# A minibinder against an NADPH-dependent ferric siderophore reductase

A loop tyrosine is the landmark of this site on the NADPH-dependent ferric siderophore reductase from Betaproteobacteria. It sits between a helix bearing a glutamate and a group of strands that present histidine, valine and alanine side chains. The binder is a helical miniprotein of 66 residues. All structures and outcomes here are computed, and none is measured.

Target sequence: MIPTGFDWHLLIGDDTALPAIARRLEELPAGTRAAAVIEVADPSARIEFTTRAELHLVWCYRNETGYRGEPLLQAVREIYLPEDGEGYVWAAGESATMRAVRYHLCTERGVDKSRIRAASYWKQGAVAVHENLDD

Starting binder: NRRKKFEAVIKEAESFPPLLGRRLQTALNNAKSDEEFIKTLEEELDSLAGWAPDKAGLFEKMKKKV

Predicted complex (target, then binder):
Amino acid sequence: MIPTGFDWHLLIGDDTALPAIARRLEELPAGTRAAAVIEVADPSARIEFTTRAELHLVWCYRNETGYRGEPLLQAVREIYLPEDGEGYVWAAGESATMRAVRYHLCTERGVDKSRIRAASYWKQGAVAVHENLDD
Amino acid sequence: NRRKKFEAVIKEAESFPPLLGRRLQTALNNAKSDEEFIKTLEEELDSLAGWAPDKAGLFEKMKKKV
Repeated sequence: MIPTGFDWHLLIGDDTALPAIARRLEELPAGTRAAAVIEVADPSARIEFTTRAELHLVWCYRNETGYRGEPLLQAVREIYLPEDGEGYVWAAGESATMRAVRYHLCTERGVDKSRIRAASYWKQGAVAVHENLDD
Repeated sequence: NRRKKFEAVIKEAESFPPLLGRRLQTALNNAKSDEEFIKTLEEELDSLAGWAPDKAGLFEKMKKKV
């Protein structure tokens, strides 16, 4: 269930989060501002999204740096966060990357902990795992 | 000089969250023509204006410089 009452939504993830990101974008009401920052292997992995939101879409590619998660984190560290309105952040992907994303947004950019959900969908070097990251 | 104008806009974009400047520099490096770069720049700034409507005036001025 997507939280209601927020003026903007920031969606962050890698290829494992693509289905969840797509579903969330489909559910956002018209007039919502959204940005999505998504890391995939290369441009051939991009997909089209159906949404009524005003979407700003940022694709990151692993084959450009050689380190998984680094392109995603760098883009998140550098993306504009709207200064007006109430925002919500949803993030899912590799465990260490999601911890770094959450740390940056909450500690360095001042995102309130009640307005972010970050989940670990997988962990490098492990068999599939899913957990929500807590304070 | 069109190249100098593109580089100036990219440098200006770096002072508005660094991501925009880096994405426009990548677009310039990859563009096969000046027209391709301009189209990519306009698409990026139009998309960003939806995300950051309070900055749309800045983005319109940037588009006029190229």

That tyrosine is the target's Y80, and the binder's F16, P17, A52 and K55 gather around it. The binder's second helix meets the target's E78 and V58, while W51, on its third helix, lies against the strands. Each variant adds one mutation to the current lead, the best design so far, and is compared with it.

## Around the target's E78 and Y80

R22H leaves computed binding about where it was. In the binder's second helix, R22 lies against the target's E78 and forms a salt bridge with it. Histidine offers a hydrogen bond to the same glutamate, which apparently serves about as well. The starting design remains the lead.

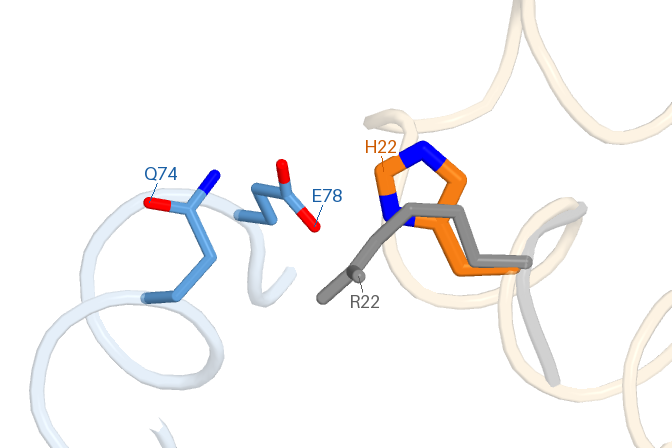
R22H beside the target's Q74 and E78, with the old side chain gray, the new one orange and target residues blue. Each close-up shows one of several predicted models, with close polar atoms joined by dashes; the text follows the consensus of the predictions, so the two can differ.

With R22L, computed binding goes down. Leucine can neither pair with a charge nor donate a side-chain hydrogen bond, and it finds no stable partner. The binder's L19 also loses the target's V58, A75 and I79, suggesting that position 22 helps seat the helix.

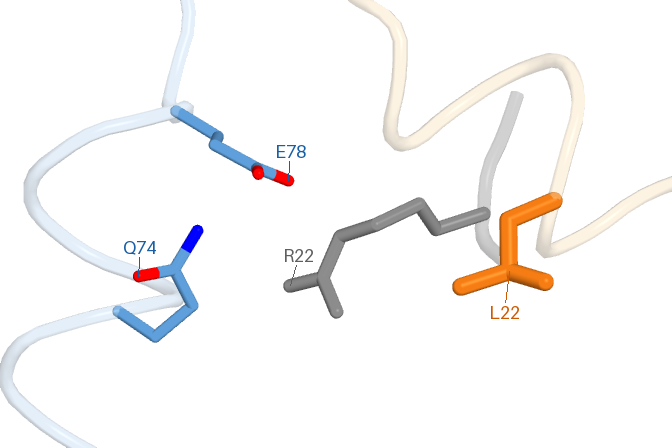
R22L with the target's Q74 and E78.

A52Y sends computed binding sharply down. The small alanine, in a binder loop, rests against the target's Y80. Tyrosine keeps that contact and adds hydrogen bonds to the backbone of E78 and Y80, but the binder shifts. Its P17 and P18 find new partners, while F16 and P17 leave Y80 and L19 leaves V58. The ring probably cannot fit without disturbing the rest of the interface.

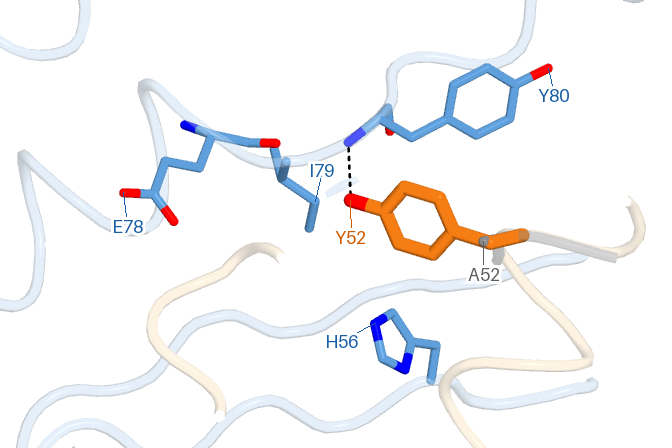
A52Y, with the old binder laid onto the new pose, near the target's H56, E78, I79 and Y80.

Computed binding goes down with P18V. Valine touches the target's E78 as proline does, yet the neighboring L19 loses the target's V58 and I79. Proline suits the start of a helix, and its rigid ring may hold L19 in place.

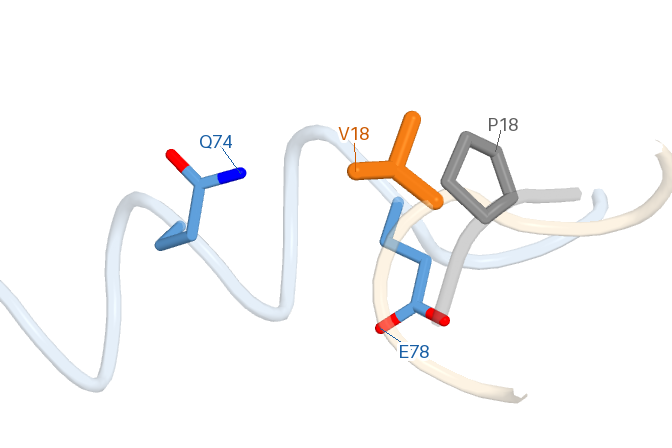
P18V beside the target's Q74 and E78.

## Along the target's strands

L48M makes computed binding go up, and this variant becomes the current lead. Both leucine and methionine lie against the target's H56 from the binder's third helix. The longer, more flexible methionine may fit the histidine ring better, though the unchanged partner leaves the gain unexplained.

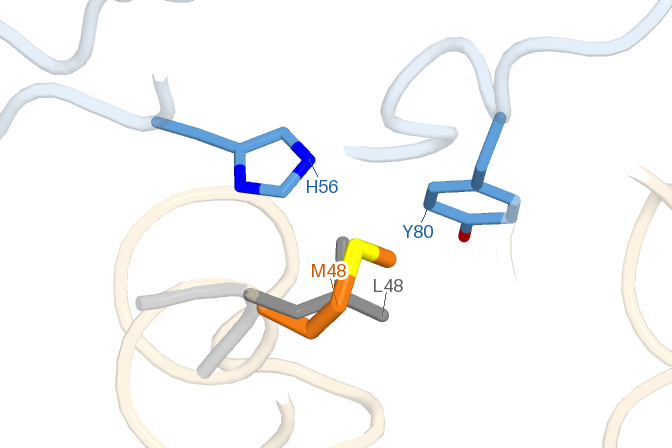
L48M with the target's H56 and Y80.

With G50Y, computed binding drops. The glycine, in the same helix, only grazes the target's R33 and E54. Tyrosine makes a fuller contact with E54, but the binder's K55 comes away from the target's Y80. The added bulk seems to cost more than it contributes.

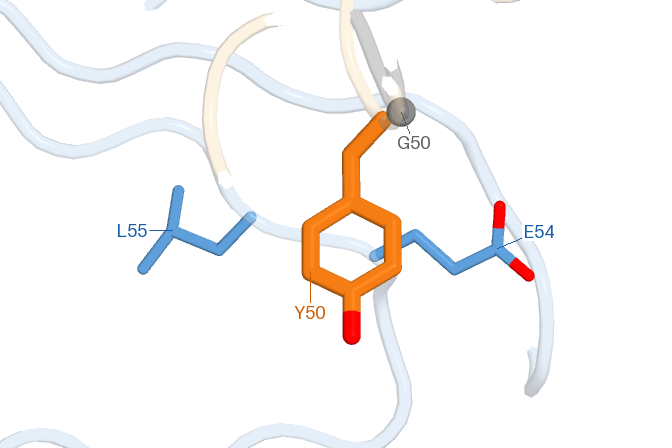
G50Y next to the target's E54 and L55.

W51F takes computed binding down steeply. The tryptophan spans the target's W8, H9, L10, R33, A34, A35, H56 and P82, and hydrogen-bonds to R33 through its own backbone and to the backbone of Y80. Phenylalanine is smaller and lacks the indole NH, and with it the binder has no reliably predicted placement. Both size and hydrogen bonding could matter, and this mutation cannot separate them.

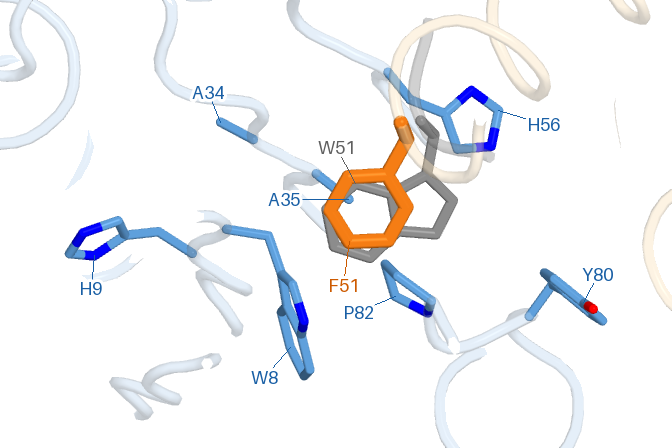
W51F among the target's W8, H9, A34, A35, H56, Y80 and P82.

R23N also lowers computed binding. From the second helix, the current lead's arginine reaches across to lie against the target's V58 and hydrogen-bond to the backbone of L57. Asparagine hardly brushes V58 and loses the bond, probably because it is too short.

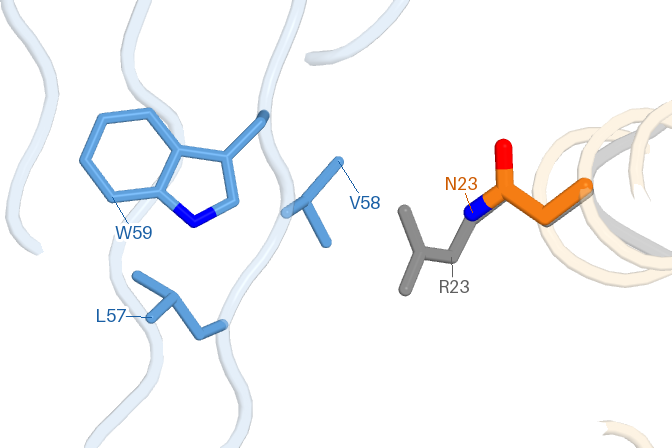
R23N facing the target's L57, V58 and W59.

Computed binding goes down for E44R. The glutamate, in the third helix, only skims the target's H56, and arginine makes no lasting contact. The charge reversal may be unfavorable beside the target's histidine or the binder's own arginines, but so faint a contact explains little.

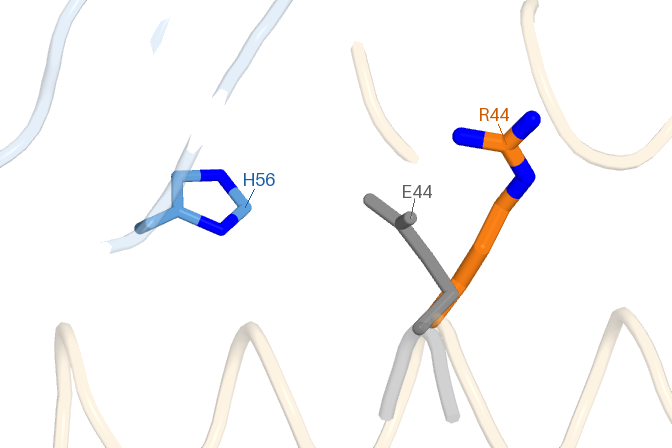
E44R near the target's H56.

## The second helix and its surroundings

P18A brings computed binding far down. Alanine scarcely reaches the target's E78, and the binder's L19 again loses the target's I79. Together with the valine result, this suggests that proline supplies both backbone restraint and contact surface, and that valine replaces only the surface.

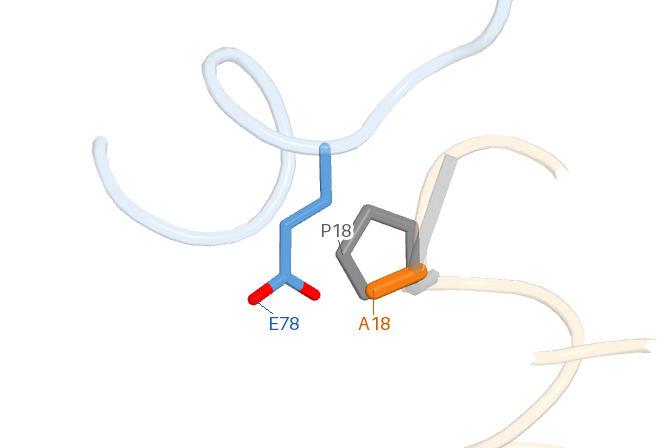
P18A opposite the target's E78.

Computed binding goes up with P17M, which joins L48M in the current lead. In the loop before the second helix, methionine takes over proline's contact with the target's Y80, while the binder's F16 loses its own. A flexible, sulfur-containing side chain suits an aromatic ring and may cover this one well enough to outweigh that loss.

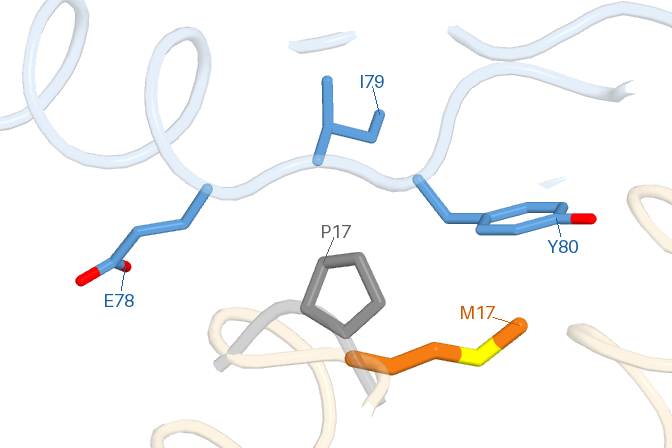
P17M with the target's E78, I79 and Y80.

N30L makes no real difference to computed binding. Neither residue holds a contact with the target from this far along the second helix, which likely explains why a polar-to-hydrophobic swap goes unnoticed. The lead keeps its asparagine.

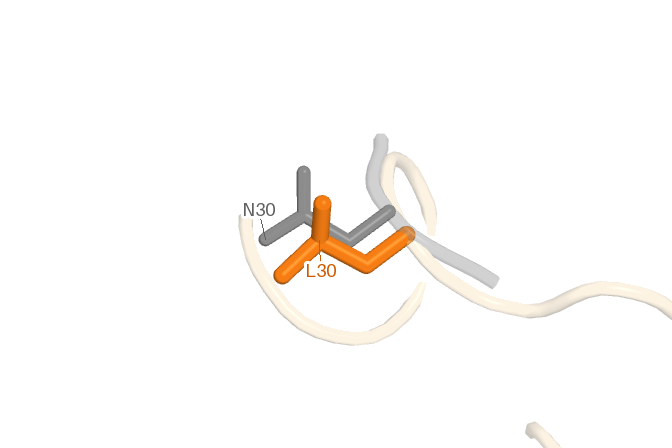
N30L, with no target residue near enough to be drawn.

For R22N, computed binding goes down. The current lead's arginine touches the target's Q74 as well as forming its salt bridge with E78, and asparagine makes only a hydrogen bond to E78. Histidine holds its ground with such a bond in the starting design, so the bond alone seems insufficient. Histidine's larger ring or its ability to take a positive charge may account for the difference.

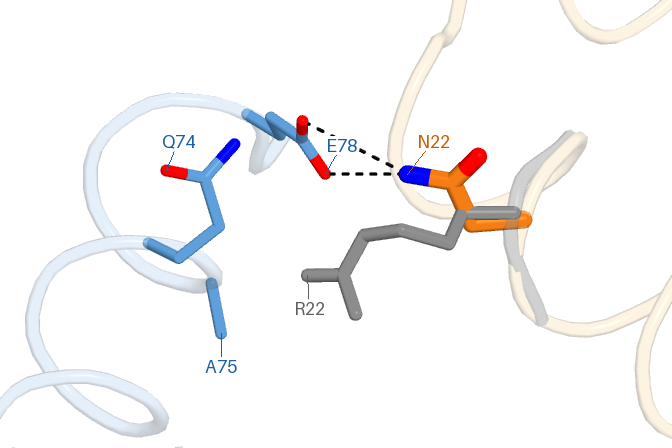
R22N beside the target's Q74, A75 and E78.

L19F causes a large fall in computed binding. Leucine nestles among the target's V58, A75, E78 and I79, with a backbone-to-backbone hydrogen bond to E78. Phenylalanine retains only V58 and A75, while the binder's P18 leaves E78 and its R23 leaves V58. The ring is probably too bulky for this hollow and props the helix away.

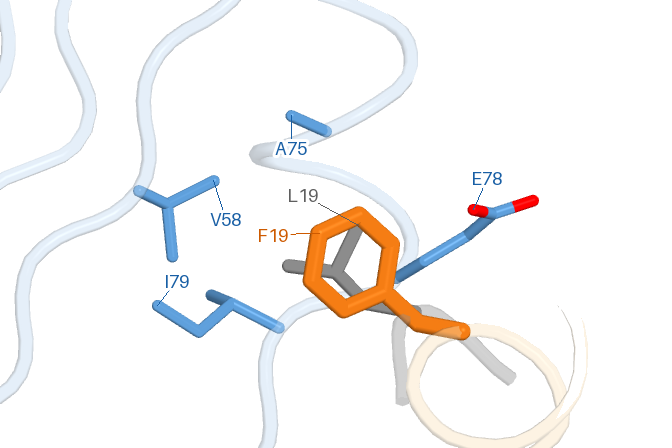
L19F against the target's V58, A75, E78 and I79.

Computed binding holds level with T26N, and the mutation is not kept. This second-helix position makes no consistent contact with the target as either threonine or asparagine, so there is little to gain or lose.

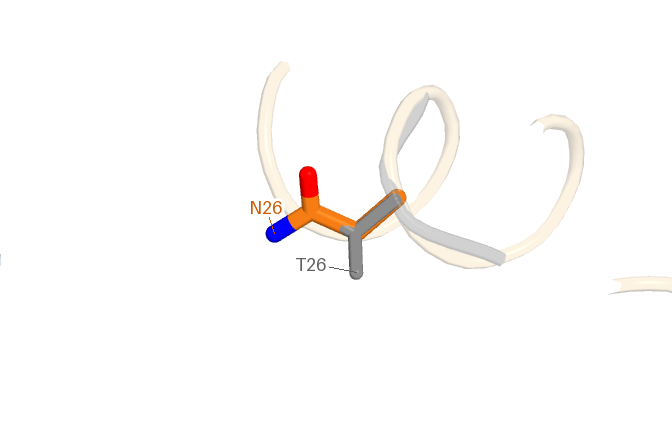
T26N, with no target residue in drawing range.

## The third helix's flank and the hollow by V58

T40A leaves computed binding essentially unchanged. Neither threonine nor alanine engages the target from this part of the third helix, so the hydroxyl appears dispensable. The current lead stays as it is.

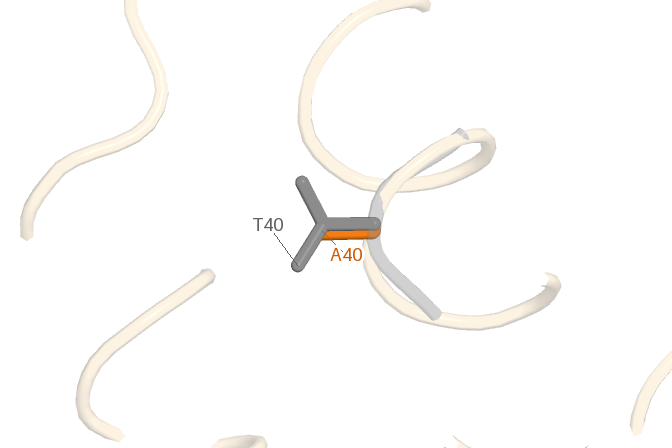
T40A, shown without target residues because none is close enough.

With L19I, computed binding stays about the same. Isoleucine keeps the target's V58, A75 and E78 and a backbone hydrogen bond to E78, but gives up I79. Elsewhere, the binder's M17 picks up I79, its F16 and D54 gain Y80, and its R23 loses V58. These exchanges seem to balance, as might be expected of a side chain of leucine's size, and leucine stays.

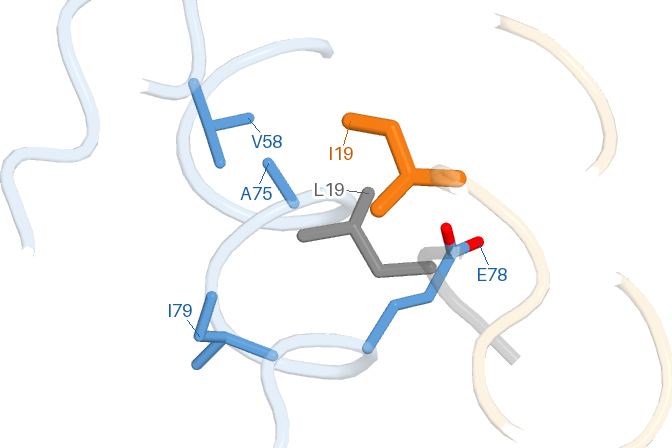
L19I with the target's V58, A75, E78 and I79.

## What the target asks of a binder

The best design carries P17M and L48M. Its predicted binding is far better than that of the starting design, and its interface is modelled with confidence.

Final binder: NRRKKFEAVIKEAESFMPLLGRRLQTALNNAKSDEEFIKTLEEELDSMAGWAPDKAGLFEKMKKKV

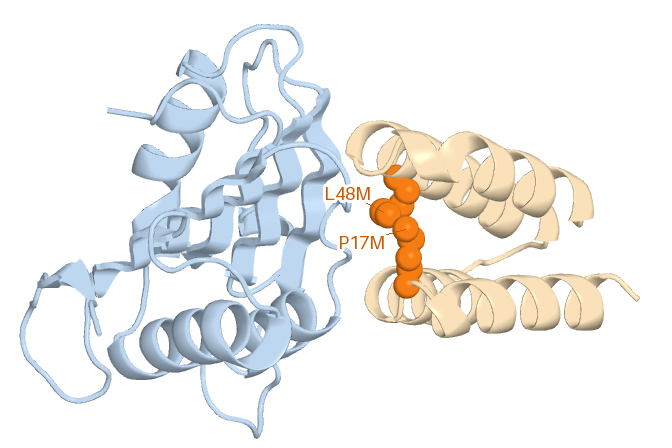
The final complex, with the target pale blue, the binder pale orange and the side chains changed at positions 17 and 48 as orange spheres.

The predictions favor a binder with two hydrophobic anchors. One is tryptophan at 51, spread over the target's strands and hydrogen-bonded to the backbone of Y80. The other is leucine or isoleucine at 19, in the hollow between the target's V58, A75 and E78, with proline just before it at 18. Methionine is preferred to the starting residue at both 17 and 48, against the target's Y80 and H56 respectively.

Around these anchors, the predictions favor arginine at 22 to pair with the target's E78, with histidine a comparable option, and the long reach of arginine at 23 toward the target's V58. Binder positions 26, 30 and 40 tolerate the substitutions tried.

They disfavor phenylalanine at either anchor, valine or alanine at 18, leucine or asparagine at 22, asparagine at 23 and arginine at 44. Positions 50 and 52 are best left small, since tyrosine at either adds local contacts but lowers computed binding.